# Designing a nanobody against a RelE/ParE family toxin

Target, a type II toxin-antitoxin system RelE/ParE family toxin from Gammaproteobacteria: MTRYRTEYTKRFVKEFKKIDTVHQRVIQKYIEAHINNALNPRLTGKILKGDKAEFIRWRIGDYRLIATIEDDKLLVIALSVGHRKDVYKKF

Starting nanobody: QVQLVESGGGLVQAGGSLRLSCAASGRTDVILGVGWFRQAPGKEREIVGAINFITDSIYYADSVRGRVTISRDYAQNTVYLQMNSLKPEDTAVYYCAASTGLPLEVPRRPEDYNYWGQGTQVTVSS

Modelled complex:
């Protein structure tokens, strides 16, 4: 079976490191359950609207994870993570 | 892809020191952890130590605690394993490995690592 792997950008890692350890664990567990090694990572995500339709986001409590997907490489590129109040400011 | 090349192995007398290097090339920006493993003849590959790039946490196996130090050179994309007070039982092929996962704890198992070097021989004589 073909599964998607996940890579994390420098921006993602920088943002992730600013999150407290309790929420880091919640986010990491969500990624491993629903995104990384998934047969269909889109199943639990939502494609953004309008001119941002190349992006998909996952809702993890009050946090959001934004990515692009490269289906030809079976790859999810995690671009950004942050609190729902902040994460969309740059997208 | 990621390529890893170990260097710094060789023959050393017991009580001596060696510094092993793990130089990464290719898509090094996706590396979020590095581990050092070793395998002696007839034995299973075992962890020596590892560093988590997210948390900066370092793990050392009990068999080497107090004798080894892991450090990084960010500019050269290199991770080092400094080994001191070497013993004949440290004789093995030493491997570096890289993880691209998002670990919160230091990964300790070989299956936690996505890329592997070819290995460098360390031989400690009496």
């Amino acid at each position: 079976m073909t599964r998607y792997r996940t890579e994390y950008t420098k921006r993602f890692v920088k943002e992730f490191k600013k999150i407290d350890t309790v929420h880091q664990r919640v986010i990491q567990k969500y990624i491993e359950a629903h995104i990384n090694n998934a047969l269909n990572p889109r199943l639990t995500g939502k494609i953004l609207k309008g001119d941002k339709a190349e992006f998909i986001r996952w809702r993890i409590g009050d946090y959001r994870l934004i990515a692009t997907i490269e289906d030809d490489k079976l790859l999810v590129i995690a671009l950004s993570v942050g609190h729902r109040k902040d994460v969309y400011k740059k997208f | 892809q990621v390529q890893l090349v170990e260097s710094g192995g060789g023959l050393v007398q017991a009580g001596g020191s060696l510094r092993l290097s793990c130089a990464a090339s290719g898509r090094t920006d996706v590396i979020l952890g590095v581990g050092w493993f070793r395998q002696a003849p007839g034995k299973e590959r075992e962890i020596v130590g590892a560093i988590n790039f997210i948390t900066d946490s370092i793990y050392y196996a009990d068999s080497v605690r107090g004798r080894v130090t892991i450090s990084r050179d960010y500019a050269q994309n290199t991770v080092y394993l400094q080994m001191n007070s070497l013993k004949p039982e440290d004789t093995a092929v030493y491997y570096c490995a890289a993880s691209t996962g998002l670990p919160l704890e230091v990964p300790r198992r070989p299956e936690d690592y996505n890329y592997w070097g070819q290995g460098t021989q360390v031989t400690v004589s009496s």

The target site comprises a strand (Thr6, Glu7, Tyr8), loop residue Thr9, and helical residues including nonpolar Phe12, Val13 and Phe16 and polar Lys10, Lys17, Gln24, Arg25 and Gln28. Numbering runs sequentially along each chain, without an antibody scheme.

Every structure and binding outcome here is computed, and none is measured. Each trial swaps binder residues in the incumbent, the best design so far.

## Trial 1

Problem: Binder Leu102, in CDR3, rests against target Tyr8, Phe12 and Phe16. Is any binding penalty predicted from L102N?

Solution: Yes, a large predicted penalty. No reliable complex emerges, probably because a polar amide is a poor substitute for leucine among aromatic rings. The starting design remains the incumbent.

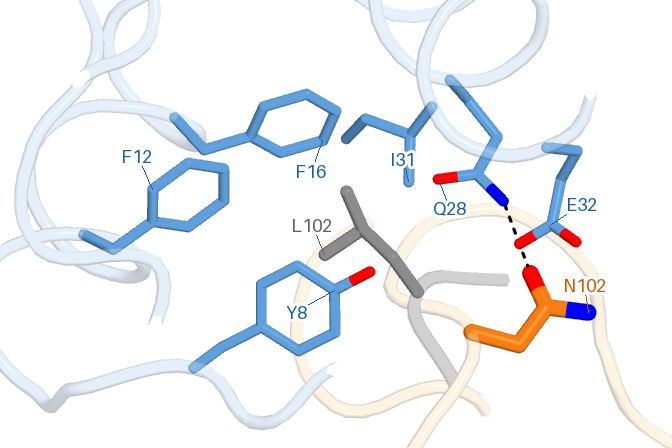
L102N near target Tyr8, Phe12 and Phe16, with the old side chain gray, the new one orange and target residues blue. The close-ups each come from a single predicted structure, whose polar contacts are dashed; the description keeps to bonds found in a majority of the models.

## Trial 2

Problem: Binder Asp29 grazes target Tyr8 and Lys10, while binder Thr100 grazes target Thr6 and Tyr8. Is D29V/T100V predicted to bind more strongly?

Solution: Yes, it is modelled as stronger and becomes the incumbent. Val29 settles against target Glu7, while Val100 stays peripheral. Binder Val30 shifts from target Glu7 to Thr9 and Lys10, and binder Phe53 gains a backbone hydrogen bond to target Lys17. Removing negative charge near Glu7 may help, but neither swap is tested alone.

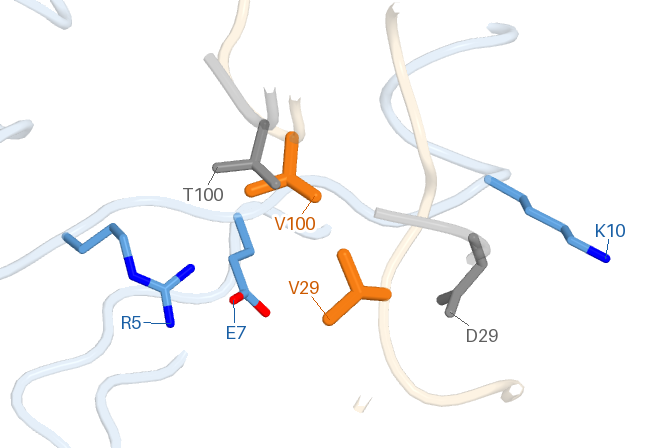
D29V/T100V with target Arg5, Glu7 and Lys10.

## Trial 3

Problem: Binder Ile54, in CDR2, lightly touches target Val13, Phe16 and Lys17. Does I54E gain or lose predicted affinity against the incumbent?

Solution: It loses much predicted affinity, and the binder cannot be placed with confidence. Although Lys17 is positive, its nonpolar neighbours probably make this a costly place for a carboxylate.

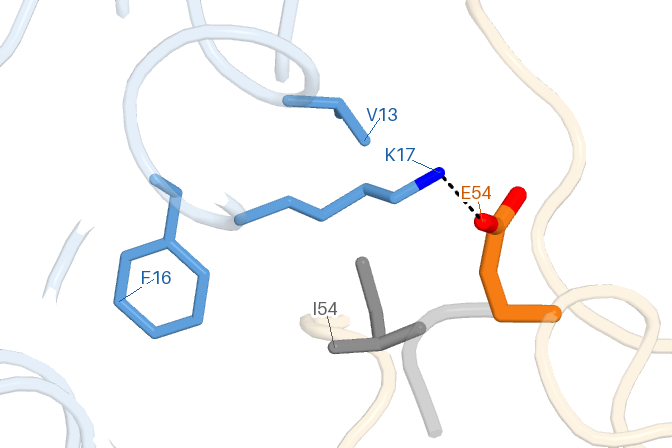
I54E with target Val13, Phe16 and Lys17.

## Trial 4

Problem: Binder Val29, in CDR1, lies against target Glu7. Does V29Y lose predicted affinity?

Solution: Yes, predicted affinity is lost. Tyr29 meets target Lys10 instead, and binder Val30 slips from target Thr9 and Lys10 back to Glu7. The larger ring seems to undo the loop arrangement gained in trial 2.

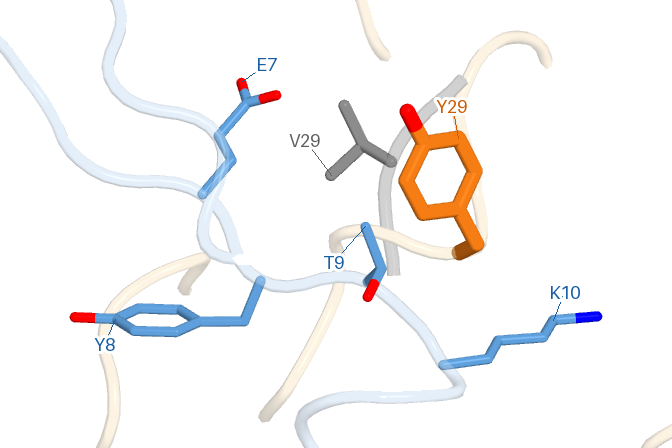
V29Y with target Glu7, Tyr8, Thr9 and Lys10.

## Trial 5

Problem: Binder Val29 contacts target Glu7, and binder Ile54 skims target Val13, Phe16 and Lys17. Is V29R/I54W deleterious to predicted binding?

Solution: Yes, the prediction is severely deleterious, with no dependable bound arrangement. Arginine could in principle pair with Glu7, but either large side chain may crowd the site, and their effects cannot be separated.

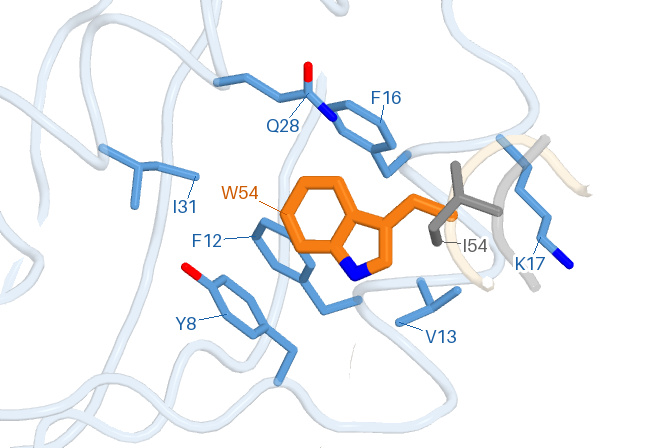
I54W with target residues including Val13, Phe16 and Lys17.

## Trial 6

Problem: Binder Tyr115, in CDR3, just reaches target Glu7. Any predicted binding penalty from Y115E?

Solution: Yes, a penalty is predicted. Glu115 makes no lasting target contact. Repulsion from Glu7 is one possible cause, and loss of the ring is another.

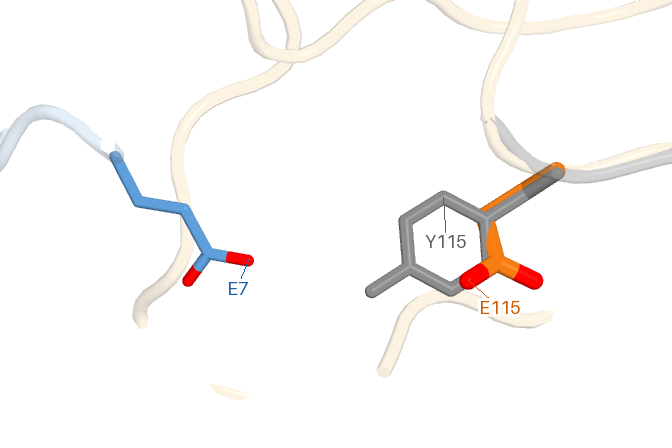
Y115E with target Glu7.

## Trial 7

Problem: Y115N replaces the same binder tyrosine, beside target Glu7, with a neutral amide. Is this variant expected to be a stronger binder?

Solution: No, it is predicted to be weaker. Asn115 also has no steady hold on the target. Since neutral and acidic replacements both suffer, losing tyrosine is a likelier explanation than charge alone.

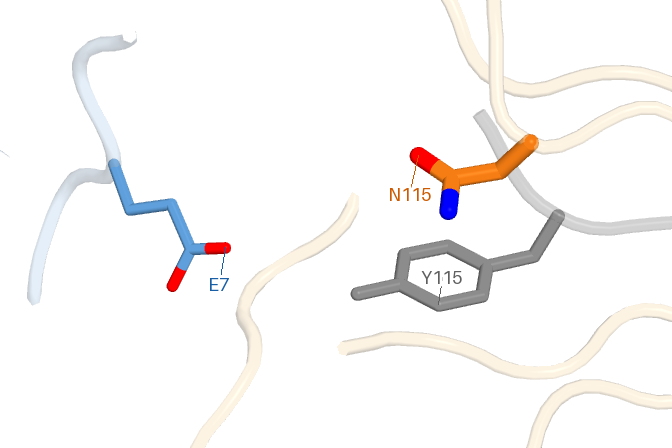
Y115N with target Glu7.

## Trial 8

Problem: Binder Ile54 brushes target Val13, Phe16 and Lys17. Explain whether I54Y gains or loses predicted affinity.

Solution: Predicted affinity falls steeply. Tyr54 presses against all three residues and hydrogen-bonds to target Gln24. However, binder Leu32 loses its packing with target Tyr8, and binder Phe53 loses its backbone bond to target Lys17. The ring apparently makes its own contacts at the expense of more valuable ones.

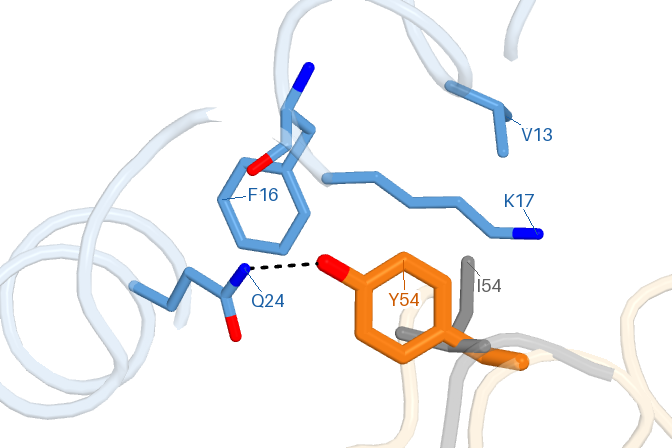
I54Y with target Val13, Phe16, Lys17 and Gln24.

## Trial 9

Problem: Binder Leu32, in CDR1, nestles against target Tyr8 and Val13, and binder Tyr115 grazes target Glu7. Does L32I/Y115G lose predicted affinity?

Solution: Yes, the predicted loss is large. Ile32 keeps its packing with Tyr8 but not Val13, and Gly115 has no consistent target contact. Altered branching and the missing ring may both contribute.

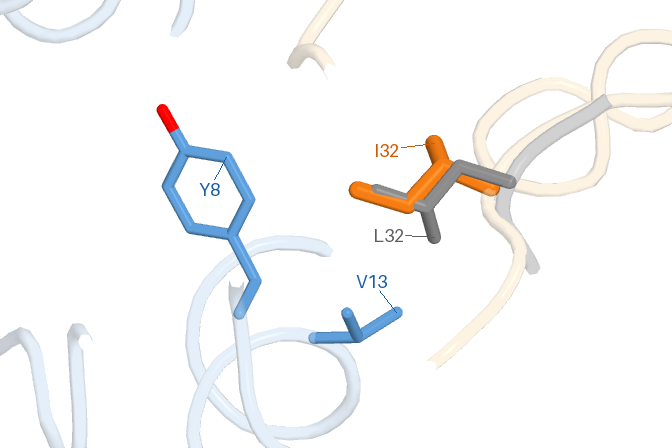
L32I with target Tyr8 and Val13.

## Trial 10

Problem: L32E introduces a charge where binder Leu32 meets target Tyr8 and Val13. Is it deleterious to modelled binding?

Solution: Yes, it is computed to be highly deleterious, and no convincing complex forms. Burying a carboxylate against these side chains probably strips away its water with little compensation.

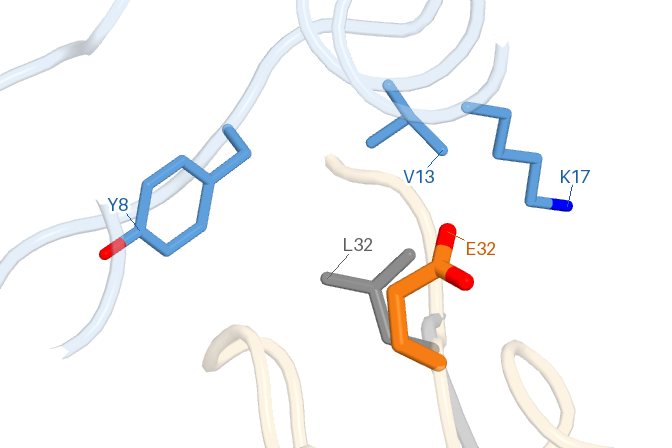
L32E with target Tyr8, Val13 and Lys17.

## Trial 11

Problem: Binder Phe53, in CDR2, hydrogen-bonds through its backbone to target Lys17. Any predicted binding penalty from F53G?

Solution: Yes, a predicted penalty. Gly53 only grazes Lys17, although binder Val30 gains a backbone-to-backbone hydrogen bond with target Tyr8 and contact with target Val13. Glycine may loosen the loop, since even a backbone bond can depend on a side chain for positioning.

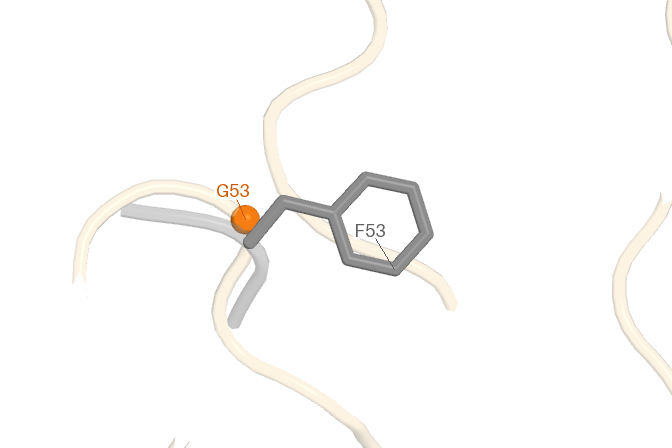
F53G, with no target residue close enough to draw.

## Trial 12

Problem: Binder Val30 lies along target Tyr8, Thr9 and Lys10. Is V30F predicted to be a stronger binder?

Solution: No, it is modelled as weaker. Phe30 covers target Glu7, Tyr8 and Thr9, giving up Lys10. Compact valine probably fits this stretch better.

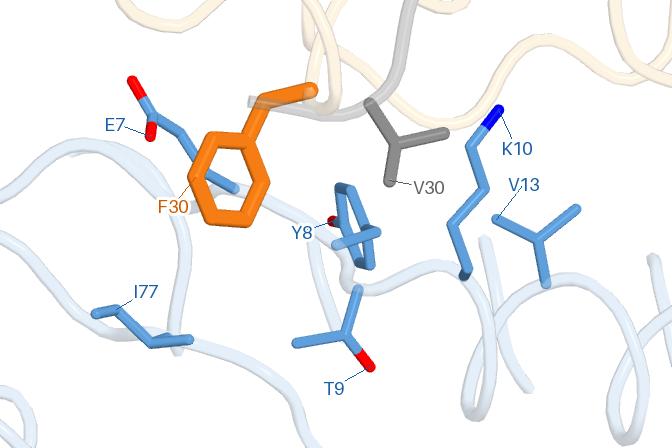
V30F with target residues including Glu7, Tyr8, Thr9 and Lys10.

## Trial 13

Problem: Binder Leu32 contacts target Tyr8 and Val13. Does L32I alone gain or lose predicted affinity?

Solution: It loses predicted affinity. Ile32 retains only a faint touch on Val13, suggesting that shape matters as well as hydrophobicity. The loss is smaller than in trial 9, so Y115G probably added harm there.

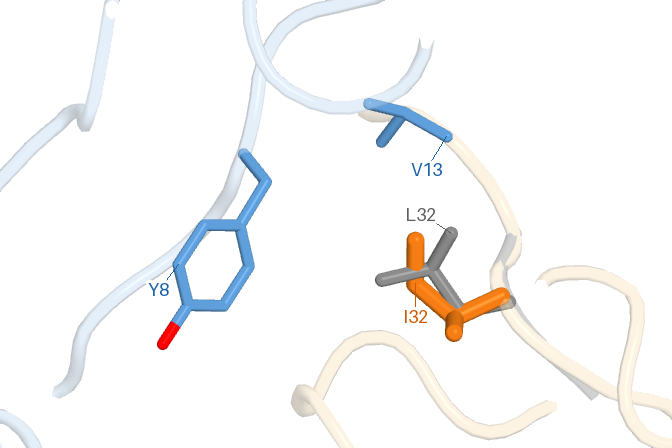
L32I with target Tyr8 and Val13.

## Trial 14

Problem: Binder Thr55, in CDR2, has no persistent target contact. Does T55N lose predicted affinity?

Solution: No, it gains predicted affinity and becomes the incumbent. Asn55 has no persistent contact either, so the contacts do not explain the gain.

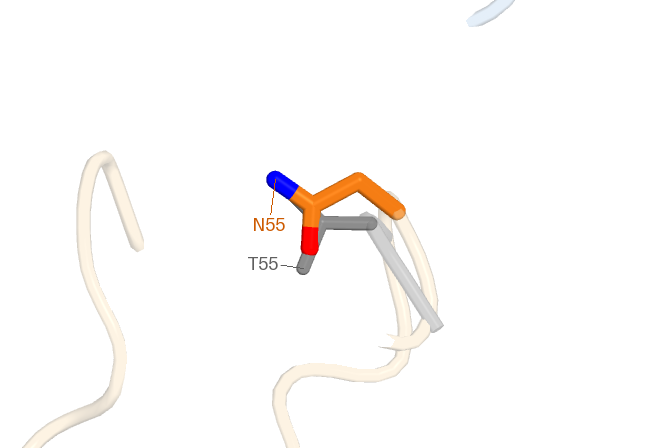
T55N, with no target residue near enough to show.

## Trial 15

Problem: Binder Pro103, in CDR3, brushes target Gln28. Is P103K deleterious to predicted binding?

Solution: No, it is predicted to be advantageous and joins the incumbent. Lys103 makes no stable target contact, but binder Leu104 gains packing against target Phe16 and Gln24. Removing proline's backbone constraint may let its neighbour settle.

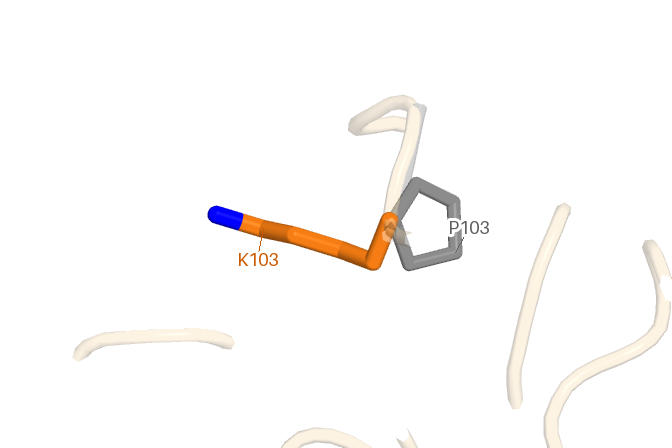
P103K, with no target residue within drawing distance.

## Trial 16

Problem: Binder Leu32 meets target Tyr8 and Val13. Binder Leu102 sits against target Tyr8, Phe12 and Phe16, with a backbone hydrogen bond to target Gln28. Any predicted binding penalty from L32F/L102Y?

Solution: Yes, a heavy predicted penalty, with no trustworthy placement of the binder. The added rings may overcrowd the space around Tyr8, though neither swap can be blamed individually.

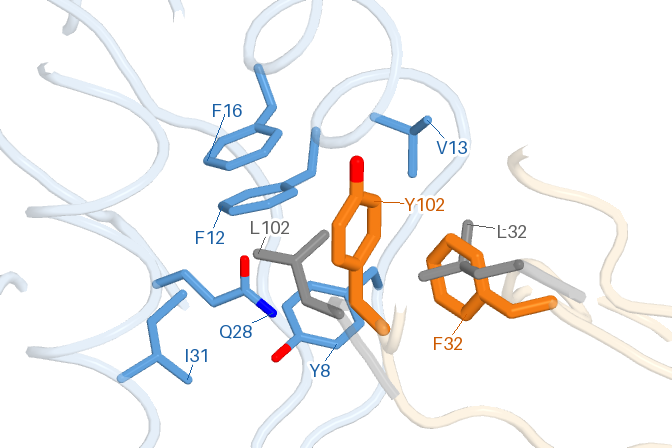
L32F/L102Y with target residues including Tyr8, Phe12, Val13 and Phe16.

## What this target wants

The best design, from trial 15, carries D29V/T55N/T100V/P103K and is predicted to bind far better than the start, with a confidently modelled interface.

Final nanobody: QVQLVESGGGLVQAGGSLRLSCAASGRTVVILGVGWFRQAPGKEREIVGAINFINDSIYYADSVRGRVTISRDYAQNTVYLQMNSLKPEDTAVYYCAASVGLKLEVPRRPEDYNYWGQGTQVTVSS

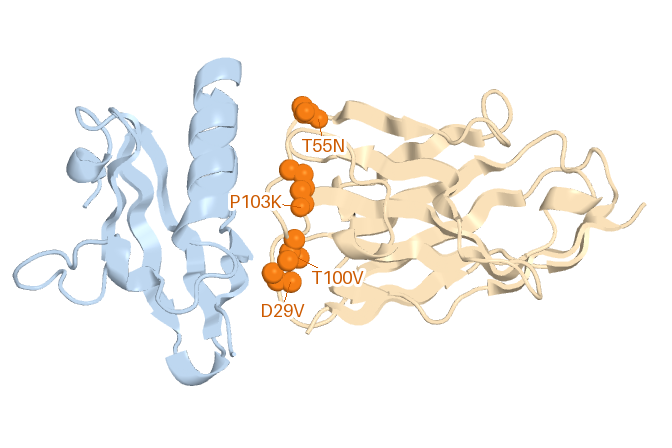
The final complex, with the target pale blue, the binder pale orange and side chains changed from the start as orange spheres.

The predictions favor a core of binder leucines: Leu32 on target Tyr8 and Val13, Leu102 on target Tyr8, Phe12 and Phe16, and Leu104 on target Phe16, Gln24, Arg25 and Gln28. Around it they favor compact nonpolar side chains, with binder Val29 and Val30 along target Glu7 to Lys10, and binder Ile54 against target Phe16.

Elsewhere in the binder, they favor keeping Phe53 and Tyr115 and adopting Asn55 and Lys103, which may act indirectly. Val100 is supported only together with Val29.

They disfavor glutamate at binder positions 32 and 54, asparagine at 102, aromatic bulk at 29, 30 and 54, and even isoleucine at 32. A side chain that preserves its neighbours' fit appears to be worth more here than one that adds contacts by displacing them.